# Redesigning a minibinder against a DUF4468 domain-containing protein

An exposed phenylalanine gives this target site its character: an aromatic ring on a strand, with an arginine two positions before it and a glutamine two positions after. The target is a DUF4468 domain-containing protein, and the binder is a minibinder of 69 residues. All structures here are computed, and whether a mutation helps or hurts binding is likewise a computer prediction that no experiment has checked.

Target sequence: MIKRFAYLIFINLLCLSFTSKADEITLESIPSTEGAGLICRKNKIEINIYGETYRGKITVIKNSNRYQVISNAEYYNVPIYYHDENIKSEVVFTVTKRYFIQNKKVVSAISSDPIDKEKAEEELSLISIALKEAHENKKCLSWNIQ

Starting binder sequence: MTEKRLRINPLDPDEAPEEIVVYDPEVVAREDGWVEARLRLPDGDTLTFENERVDDGDDLTSEFFELID

Predicted structure:
Amino acid sequence: MIKRFAYLIFINLLCLSFTSKADEITLESIPSTEGAGLICRKNKIEINIYGETYRGKITVIKNSNRYQVISNAEYYNVPIYYHDENIKSEVVFTVTKRYFIQNKKVVSAISSDPIDKEKAEEELSLISIALKEAHENKKCLSWNIQ
Amino acid sequence: MTEKRLRINPLDPDEAPEEIVVYDPEVVAREDGWVEARLRLPDGDTLTFENERVDDGDDLTSEFFELID
């Protein structure tokens, strides 16, 4: 009862061995007008959030029990996909933030805007929402951020 | 005009520390146990830098961010 099934499995395993070890998911739980996505790697995740006139990116890097969260938001003068020879969509404003988290607590931050506890909590909650959705779809299972 | 460097130490071991020239830092120790600074960049923009105070001093220092001479 030996089949050629092992040959097909070997070919599939070889192809998988050469692919990136990143999980990707389109997010539906994140408010956005043009979509949102999550990419998970071993020690880094990225959340991309797209609006008509903005692009947001949240990057989380982990090292042991420490986390760095980098938030970048770009705002545009006109919708990003606008097609007019006389008007180009350009970034007119950027907000960049970095948070360092140790022992489940923000211990340092830097921002191009005044830092607000409620804004920081909102950004951190987006990470939790994204990971919860990913887990429900059996993706990003190695990530357990509290 | 007082010139300093803001050093940013990344958690990713594959990234190098970043240093940014900043001017005229205004540093305030807050009652909630944080140290706050407003830093002026060469292009005139402002950065806000906050750090949980580690000691009783007013130094703006952590393993992630440092304001150095």

The phenylalanine is F100, between R98 and Q102. The site also takes in the target strand residues I61 to Q68 and K105 to S111, then the loop S112 to I115. It therefore mixes greasy side chains with positive charge and exposed strand backbone. Modelling does not settle on a placement for the starting binder, so its contacts are unknown. Each round is compared with the current lead, which at first is this starting design.

## Round 1: E31V + E63R

Grafting E31V + E63R onto the current lead is predicted to loosen its grip on the target. E31 is on binder strand 3 and E63 in a loop. Neither version has a dependable placement, so contacts cannot explain the result. Both mutations remove negative charge, which may matter near a target site rich in lysine and arginine. The lead is unchanged.

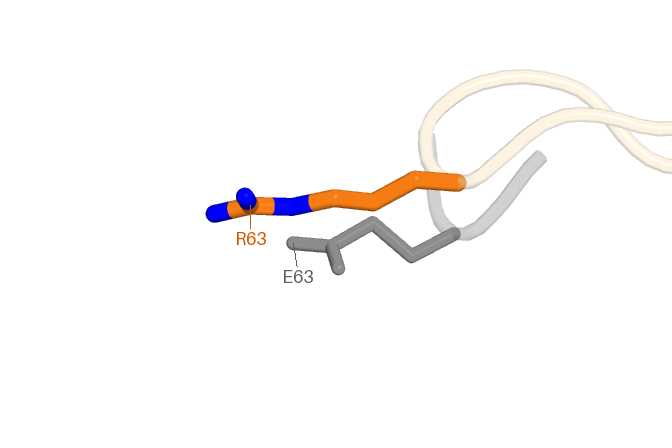
Close-up of E63R, with the old side chain in gray and the new one in orange; no target residue is close enough to be drawn. Each close-up shows one of several predicted models, with close polar atoms joined by dashes; only those that persist from model to model count as bonds in the text.

## Round 2: N51A + F64D

Scored: N51A + F64D. Predicted verdict: loss. N51 is on binder strand 5 and F64 in a loop. The binding position remains unresolved, so the contacts are silent. N51A removes a polar group, while F64D swaps a large aromatic ring for a small charged group, a plausible cost that this pair cannot isolate. The lead stays.

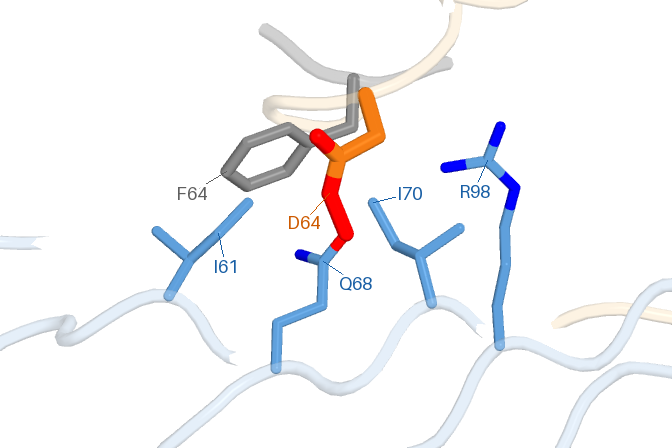
Close-up of F64D, with target residues I61, Q68, I70 and R98.

## Round 3: N51A + F64V

Predicted annotation for N51A + F64V: affinity-reducing. The strand 5 change is the same as before, but loop position 64 now receives a greasy side chain instead of a charged one. No reliable contacts are available before or after. Valine is much smaller than phenylalanine, so lost bulk may contribute, though N51A could equally be responsible. The lead is kept.

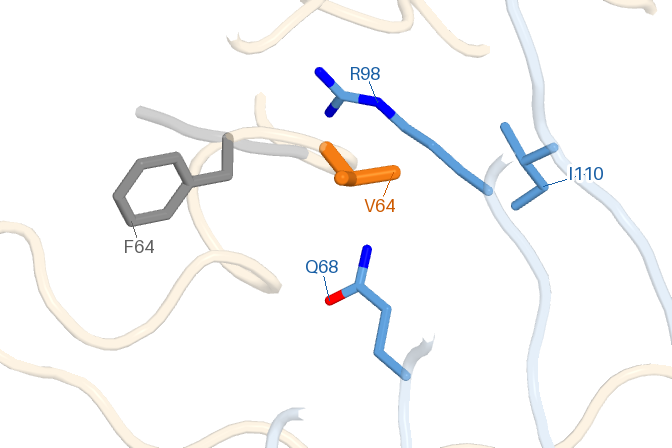
Close-up of F64V, with target residues Q68, R98 and I110.

## Round 4: E63D

The E63D variant is predicted to be about as strong a binder as the current lead. This single mutation shortens an acidic side chain in the loop. With no settled placement, its contacts are unknown, but the negative charge is retained, which may be why little changes. E63 remains in the lead.

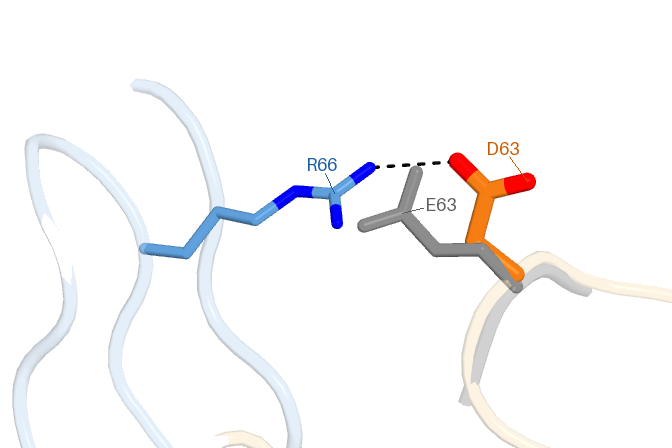
Close-up of E63D, with target residue R66.

## Round 5: L47D + E52D

As a result of L47D + E52D, predicted affinity toward the target is lost. Both positions are on binder strand 5. L47D puts a charge where there was a greasy side chain; E52D keeps the charge on a shorter one. The first is the more drastic chemical change, but the contacts are unresolved and the two are not separated. Neither is carried forward.

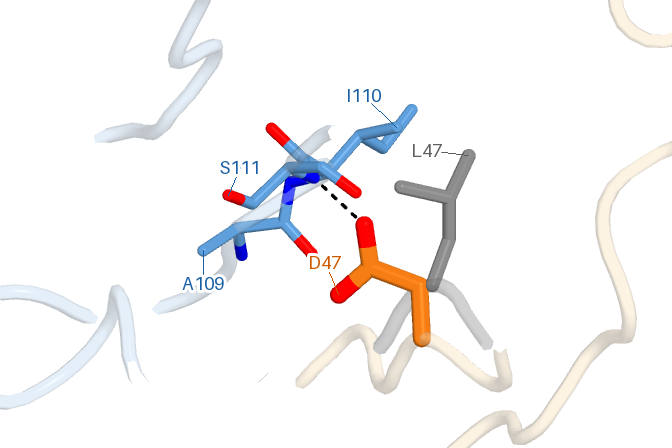
Close-up of L47D, with target residues A109, I110 and S111.

## Round 6: N9D + N51M

Grafting N9D + N51M onto the current lead is predicted to weaken its hold on the target. N9 is in a loop and gains a negative charge; N51, on strand 5, exchanges a polar side chain for a greasy one. Loss of polarity at 51 is one possible cause, but without a dependable placement it remains a guess. The lead does not change.

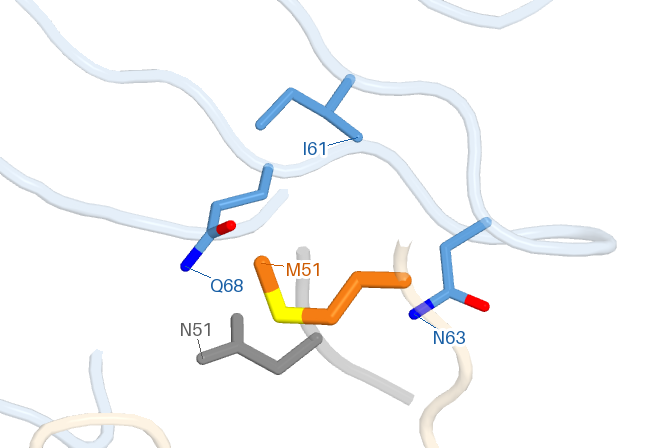
Close-up of N51M, with target residues I61, N63 and Q68.

## Round 7: T48D + F64L

Scored: T48D + F64L. Predicted verdict: loss. T48D adds a charge on strand 5, and F64L replaces the loop's aromatic ring with a smaller aliphatic group. The contacts are again unknown. Either the new charge or the missing ring could be at fault, and the round cannot say which. Both mutations are dropped.

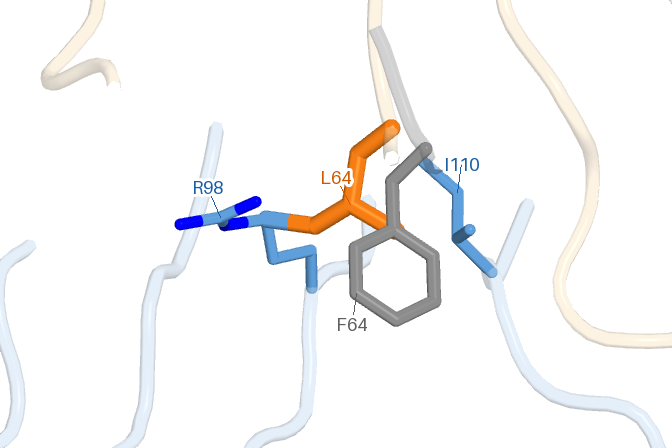
Close-up of F64L, with target residues R98 and I110.

## Round 8: L11V + E50G

Predicted annotation for L11V + E50G: affinity-enhancing, by a large margin. This variant becomes the current lead, and its placement is now resolved. In the loop, V11 nestles against target residues I61, N63, R66, Q68 and F100, and its backbone hydrogen-bonds to N63. On strand 5, G50 pairs backbone to backbone with A109. Losing the bulk and charge of glutamate may ease that strand pairing, but the mutations arrive together and share the credit.

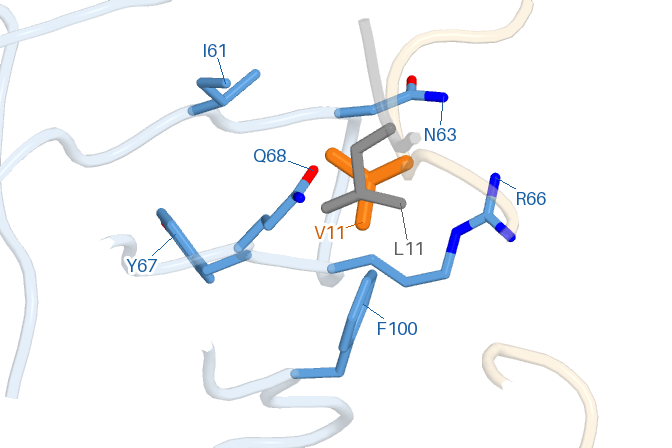
Close-up of L11V, with target residues I61, N63, R66, Y67, Q68 and F100.

## Round 9: L47V

The L47V variant is predicted to bind about as well as the current lead. On strand 5, L47 rests against target residue I110, and V47 does the same. The two side chains are both aliphatic, so the smaller one probably preserves enough of the greasy contact. L47 stays in the lead.

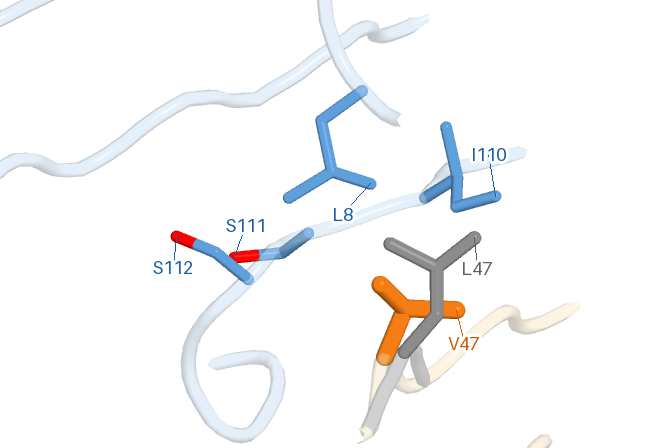
Close-up of L47V, with target residues L8, I110, S111 and S112.

## Round 10: L6Y + F65A

As a result of L6Y + F65A, predicted affinity is lost. On strand 6, F65 covers target residues F100, S108, A109 and I110; A65 has no lasting contact. On strand 1, L6 only grazes I110, and Y6 loses even that. The binder shifts: I8 leaves R98 and F100, and V11 gives up its backbone hydrogen bond to N63, while N9 gains one to R98 and V11 reaches I70 and R98. Removing the large ring at 65 is the likelier cause, though L6Y is not excluded. The lead stands.

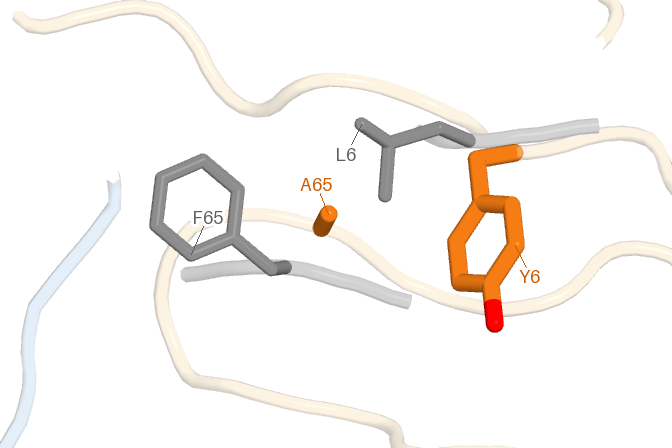
Close-up of L6Y and F65A; no target residue is close enough to be drawn.

## Round 11: E36K + T61D

Grafting E36K + T61D onto the current lead is predicted to improve its grip on the target, and the pair is carried forward. On strand 4, E36 lies against target residue I115. K36 keeps that contact and adds a side-chain hydrogen bond to the I115 backbone, a plausible source of the gain. Loop residue 61 has no stable target contact in either form, so any role for T61D is unexplained. Elsewhere, V11 now meets Y67 and W34 meets V106.

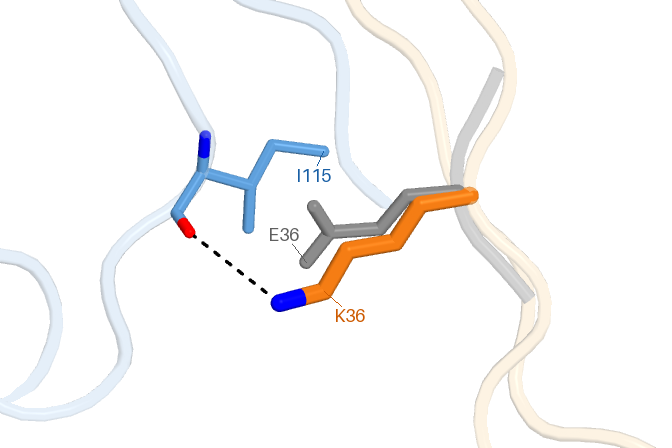
Close-up of E36K, with target residue I115.

## Round 12: I8A + E18K

Scored: I8A + E18K. Predicted verdict: a large loss. In the lead, I8 on strand 1 sits against target residue F100, and E18 on strand 2 forms a salt bridge with R98. The variant has no dependable placement. Lysine would repel R98 where glutamate attracts it, and alanine offers little greasy surface; either could explain the collapse. The lead is retained.

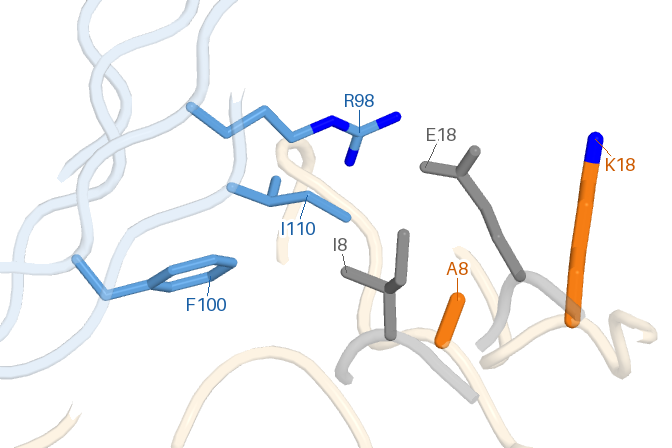
Close-up of I8A and E18K, with target residues R98, F100 and I110.

## Round 13: T46V

Predicted annotation for T46V: affinity-neutral, or close to it. T46, on strand 5, makes only a glancing contact with target residue S112, and V46 does likewise. With so little contact at stake, exchanging a polar group for a greasy one of similar size probably has little to act on. T46 remains.

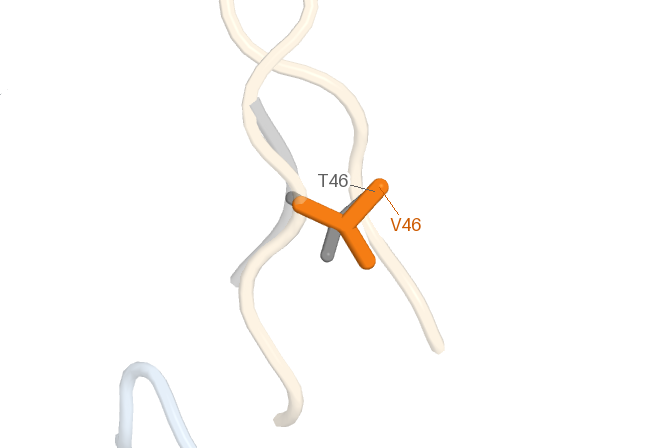
Close-up of T46V; no target residue is close enough to be drawn.

## Round 14: I8L + L47M

The I8L + L47M variant is predicted to be roughly equal to the current lead in binding. I8 sits against target residue F100, while L8 merely brushes R98. On strand 5, L47 touches I110 and S112; M47 keeps I110 and trades S112 for S111. V11 also loses K62. Both replacements remain greasy and sizeable, which may be why these shifts cost little overall. The lead is not replaced.

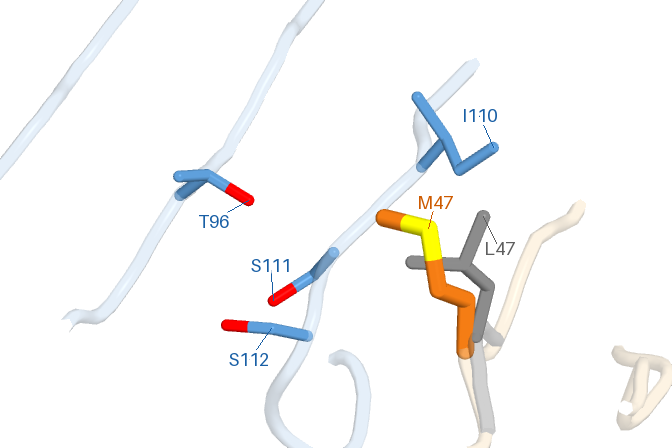
Close-up of L47M, with target residues T96, I110, S111 and S112.

## Round 15: L39S

As a result of L39S, predicted affinity is gained, and S39 enters the current lead. Position 39, on strand 4, has no stable target contact before or after, so direct contact does not explain the gain. Elsewhere, L6 and I8 now rest against target residue I110, while I8 and V11 leave F100. An indirect effect is possible, but the contacts do not show how it would arise.

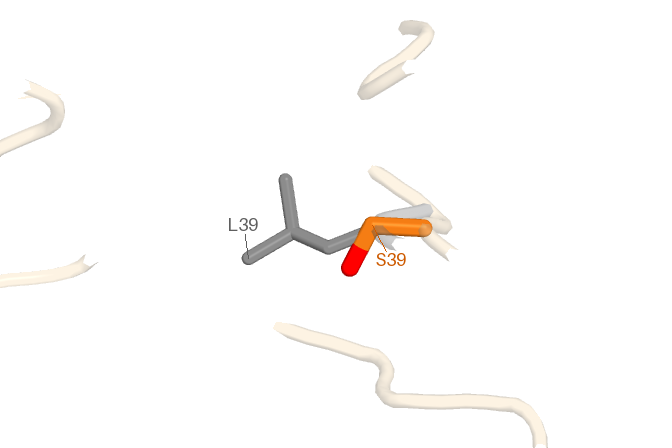
Close-up of L39S; no target residue is close enough to be drawn.

## Round 16: G50N + F65V

Grafting G50N + F65V onto the current lead is predicted to loosen its grip on the target. N50 keeps the backbone pairing with A109 and even adds a side-chain hydrogen bond to the I115 backbone. V65 still touches F100, S108 and I110, as F65 does, but is smaller and may fill the space less well. L6 loses I110, and W34 loses V107 and S108; I8 regains F100, and D32 engages K117. The lead keeps G50 and F65.

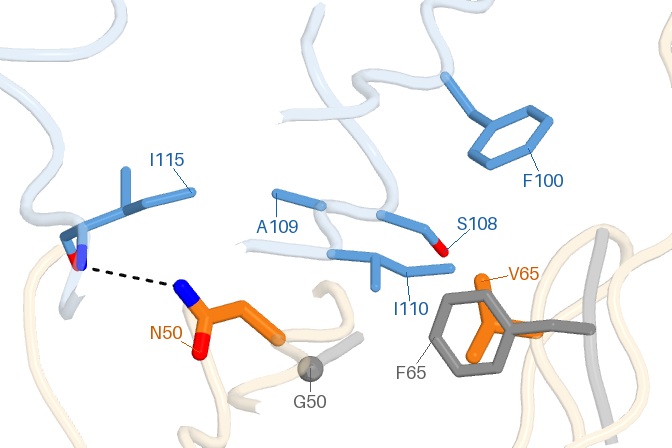
Close-up of G50N and F65V, with target residues F100, S108, A109, I110 and I115.

## Round 17: E18I + F64H

Scored: E18I + F64H. Predicted verdict: a large loss. The lead's E18 has its salt bridge with target residue R98, and F64 covers R66, F100 and V107. I18 instead touches F100, H64 has no lasting contact, and the binder adopts a different placement. Losing the charge pair and the greasy ring could both contribute. Neither mutation is kept.

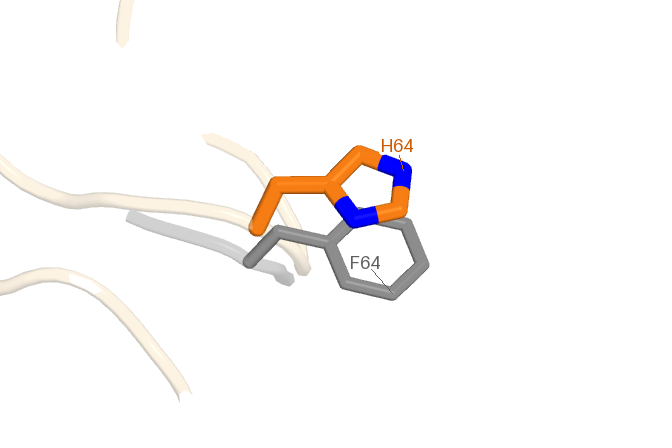
Close-up of F64H; no target residue is close enough to be drawn.

## Round 18: L6M + I8T

Predicted annotation for L6M + I8T: strongly affinity-reducing. Both strand 1 residues, L6 and I8, rest against target residue I110 in the lead, but the variant has no dependable placement. Threonine is more polar than isoleucine and a poorer match for a greasy neighbor, which may matter here, though L6M is not cleared. The lead is unchanged.

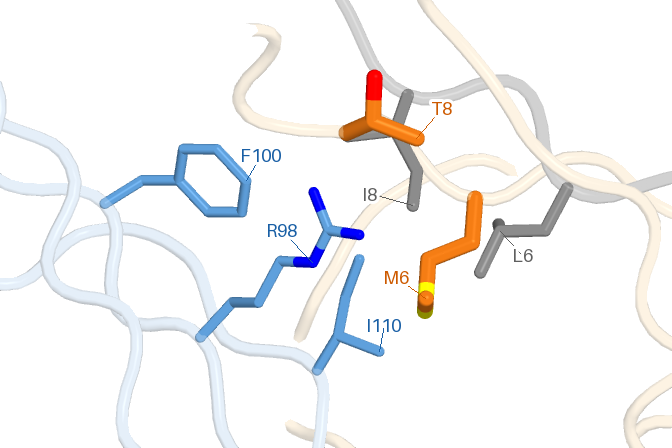
Close-up of L6M and I8T, with target residues R98, F100 and I110.

## The final design

The best design is the lead from round 15, carrying L11V, E50G, E36K, T61D and L39S. It is predicted to bind far better than the starting design.

Final binder sequence: MTEKRLRINPVDPDEAPEEIVVYDPEVVAREDGWVKARSRLPDGDTLTFGNERVDDGDDLDSEFFELID

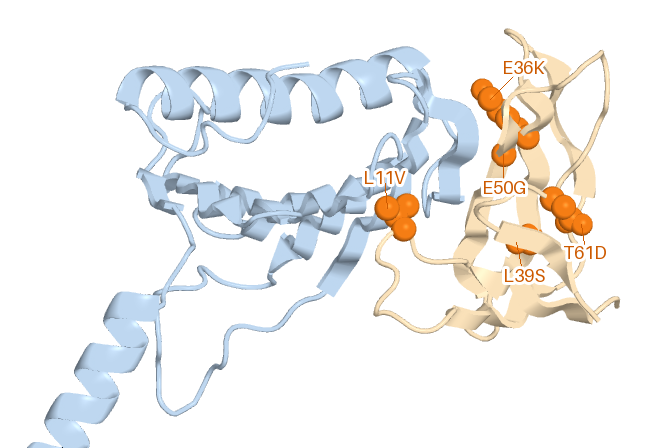
The whole final complex, with the target in pale blue, the binder in pale orange and the side chains that differ from the start as orange spheres.

## What this target wants from a binder

The predictions favor a greasy core around target residues F100 and I110. Binder position 65 wants a full aromatic ring: alanine and valine both appear in weaker variants. Position 64 also favors phenylalanine, since aspartate, valine, leucine and histidine all accompany losses, though always with a partner mutation. Position 47 needs a greasy side chain but not a particular one, as valine and methionine are tolerated. Position 8 seems similar: leucine is tolerated, while alanine and threonine appear in large losses. L6 is best left alone, and V11 suits the surface from I61 to Q68.

Around this core, charge should complement the target. E18 pairs with R98, E63 with R66 and E52 with K105. Both replacements at 18 accompany large losses, so lysine and isoleucine are poor bets there; at 63, aspartate is tolerated. K36 reaches the I115 backbone and is worth keeping.

Strand 5 should stay free to pair with the target's strand, through T48 with S111, G50 with A109 and E52 with V107. N51 adds a hydrogen bond to S108, and its greasy replacements appear only in weaker variants. The main things to avoid are shrinking the aromatic residues, reversing charge opposite arginine and placing charge in the greasy core. Most of these lessons rest on paired mutations, so single changes at 6, 8, 18, 64 and 65 would be the most informative tests. S39 is a reminder that a predicted gain can come from a position with no target contact at all.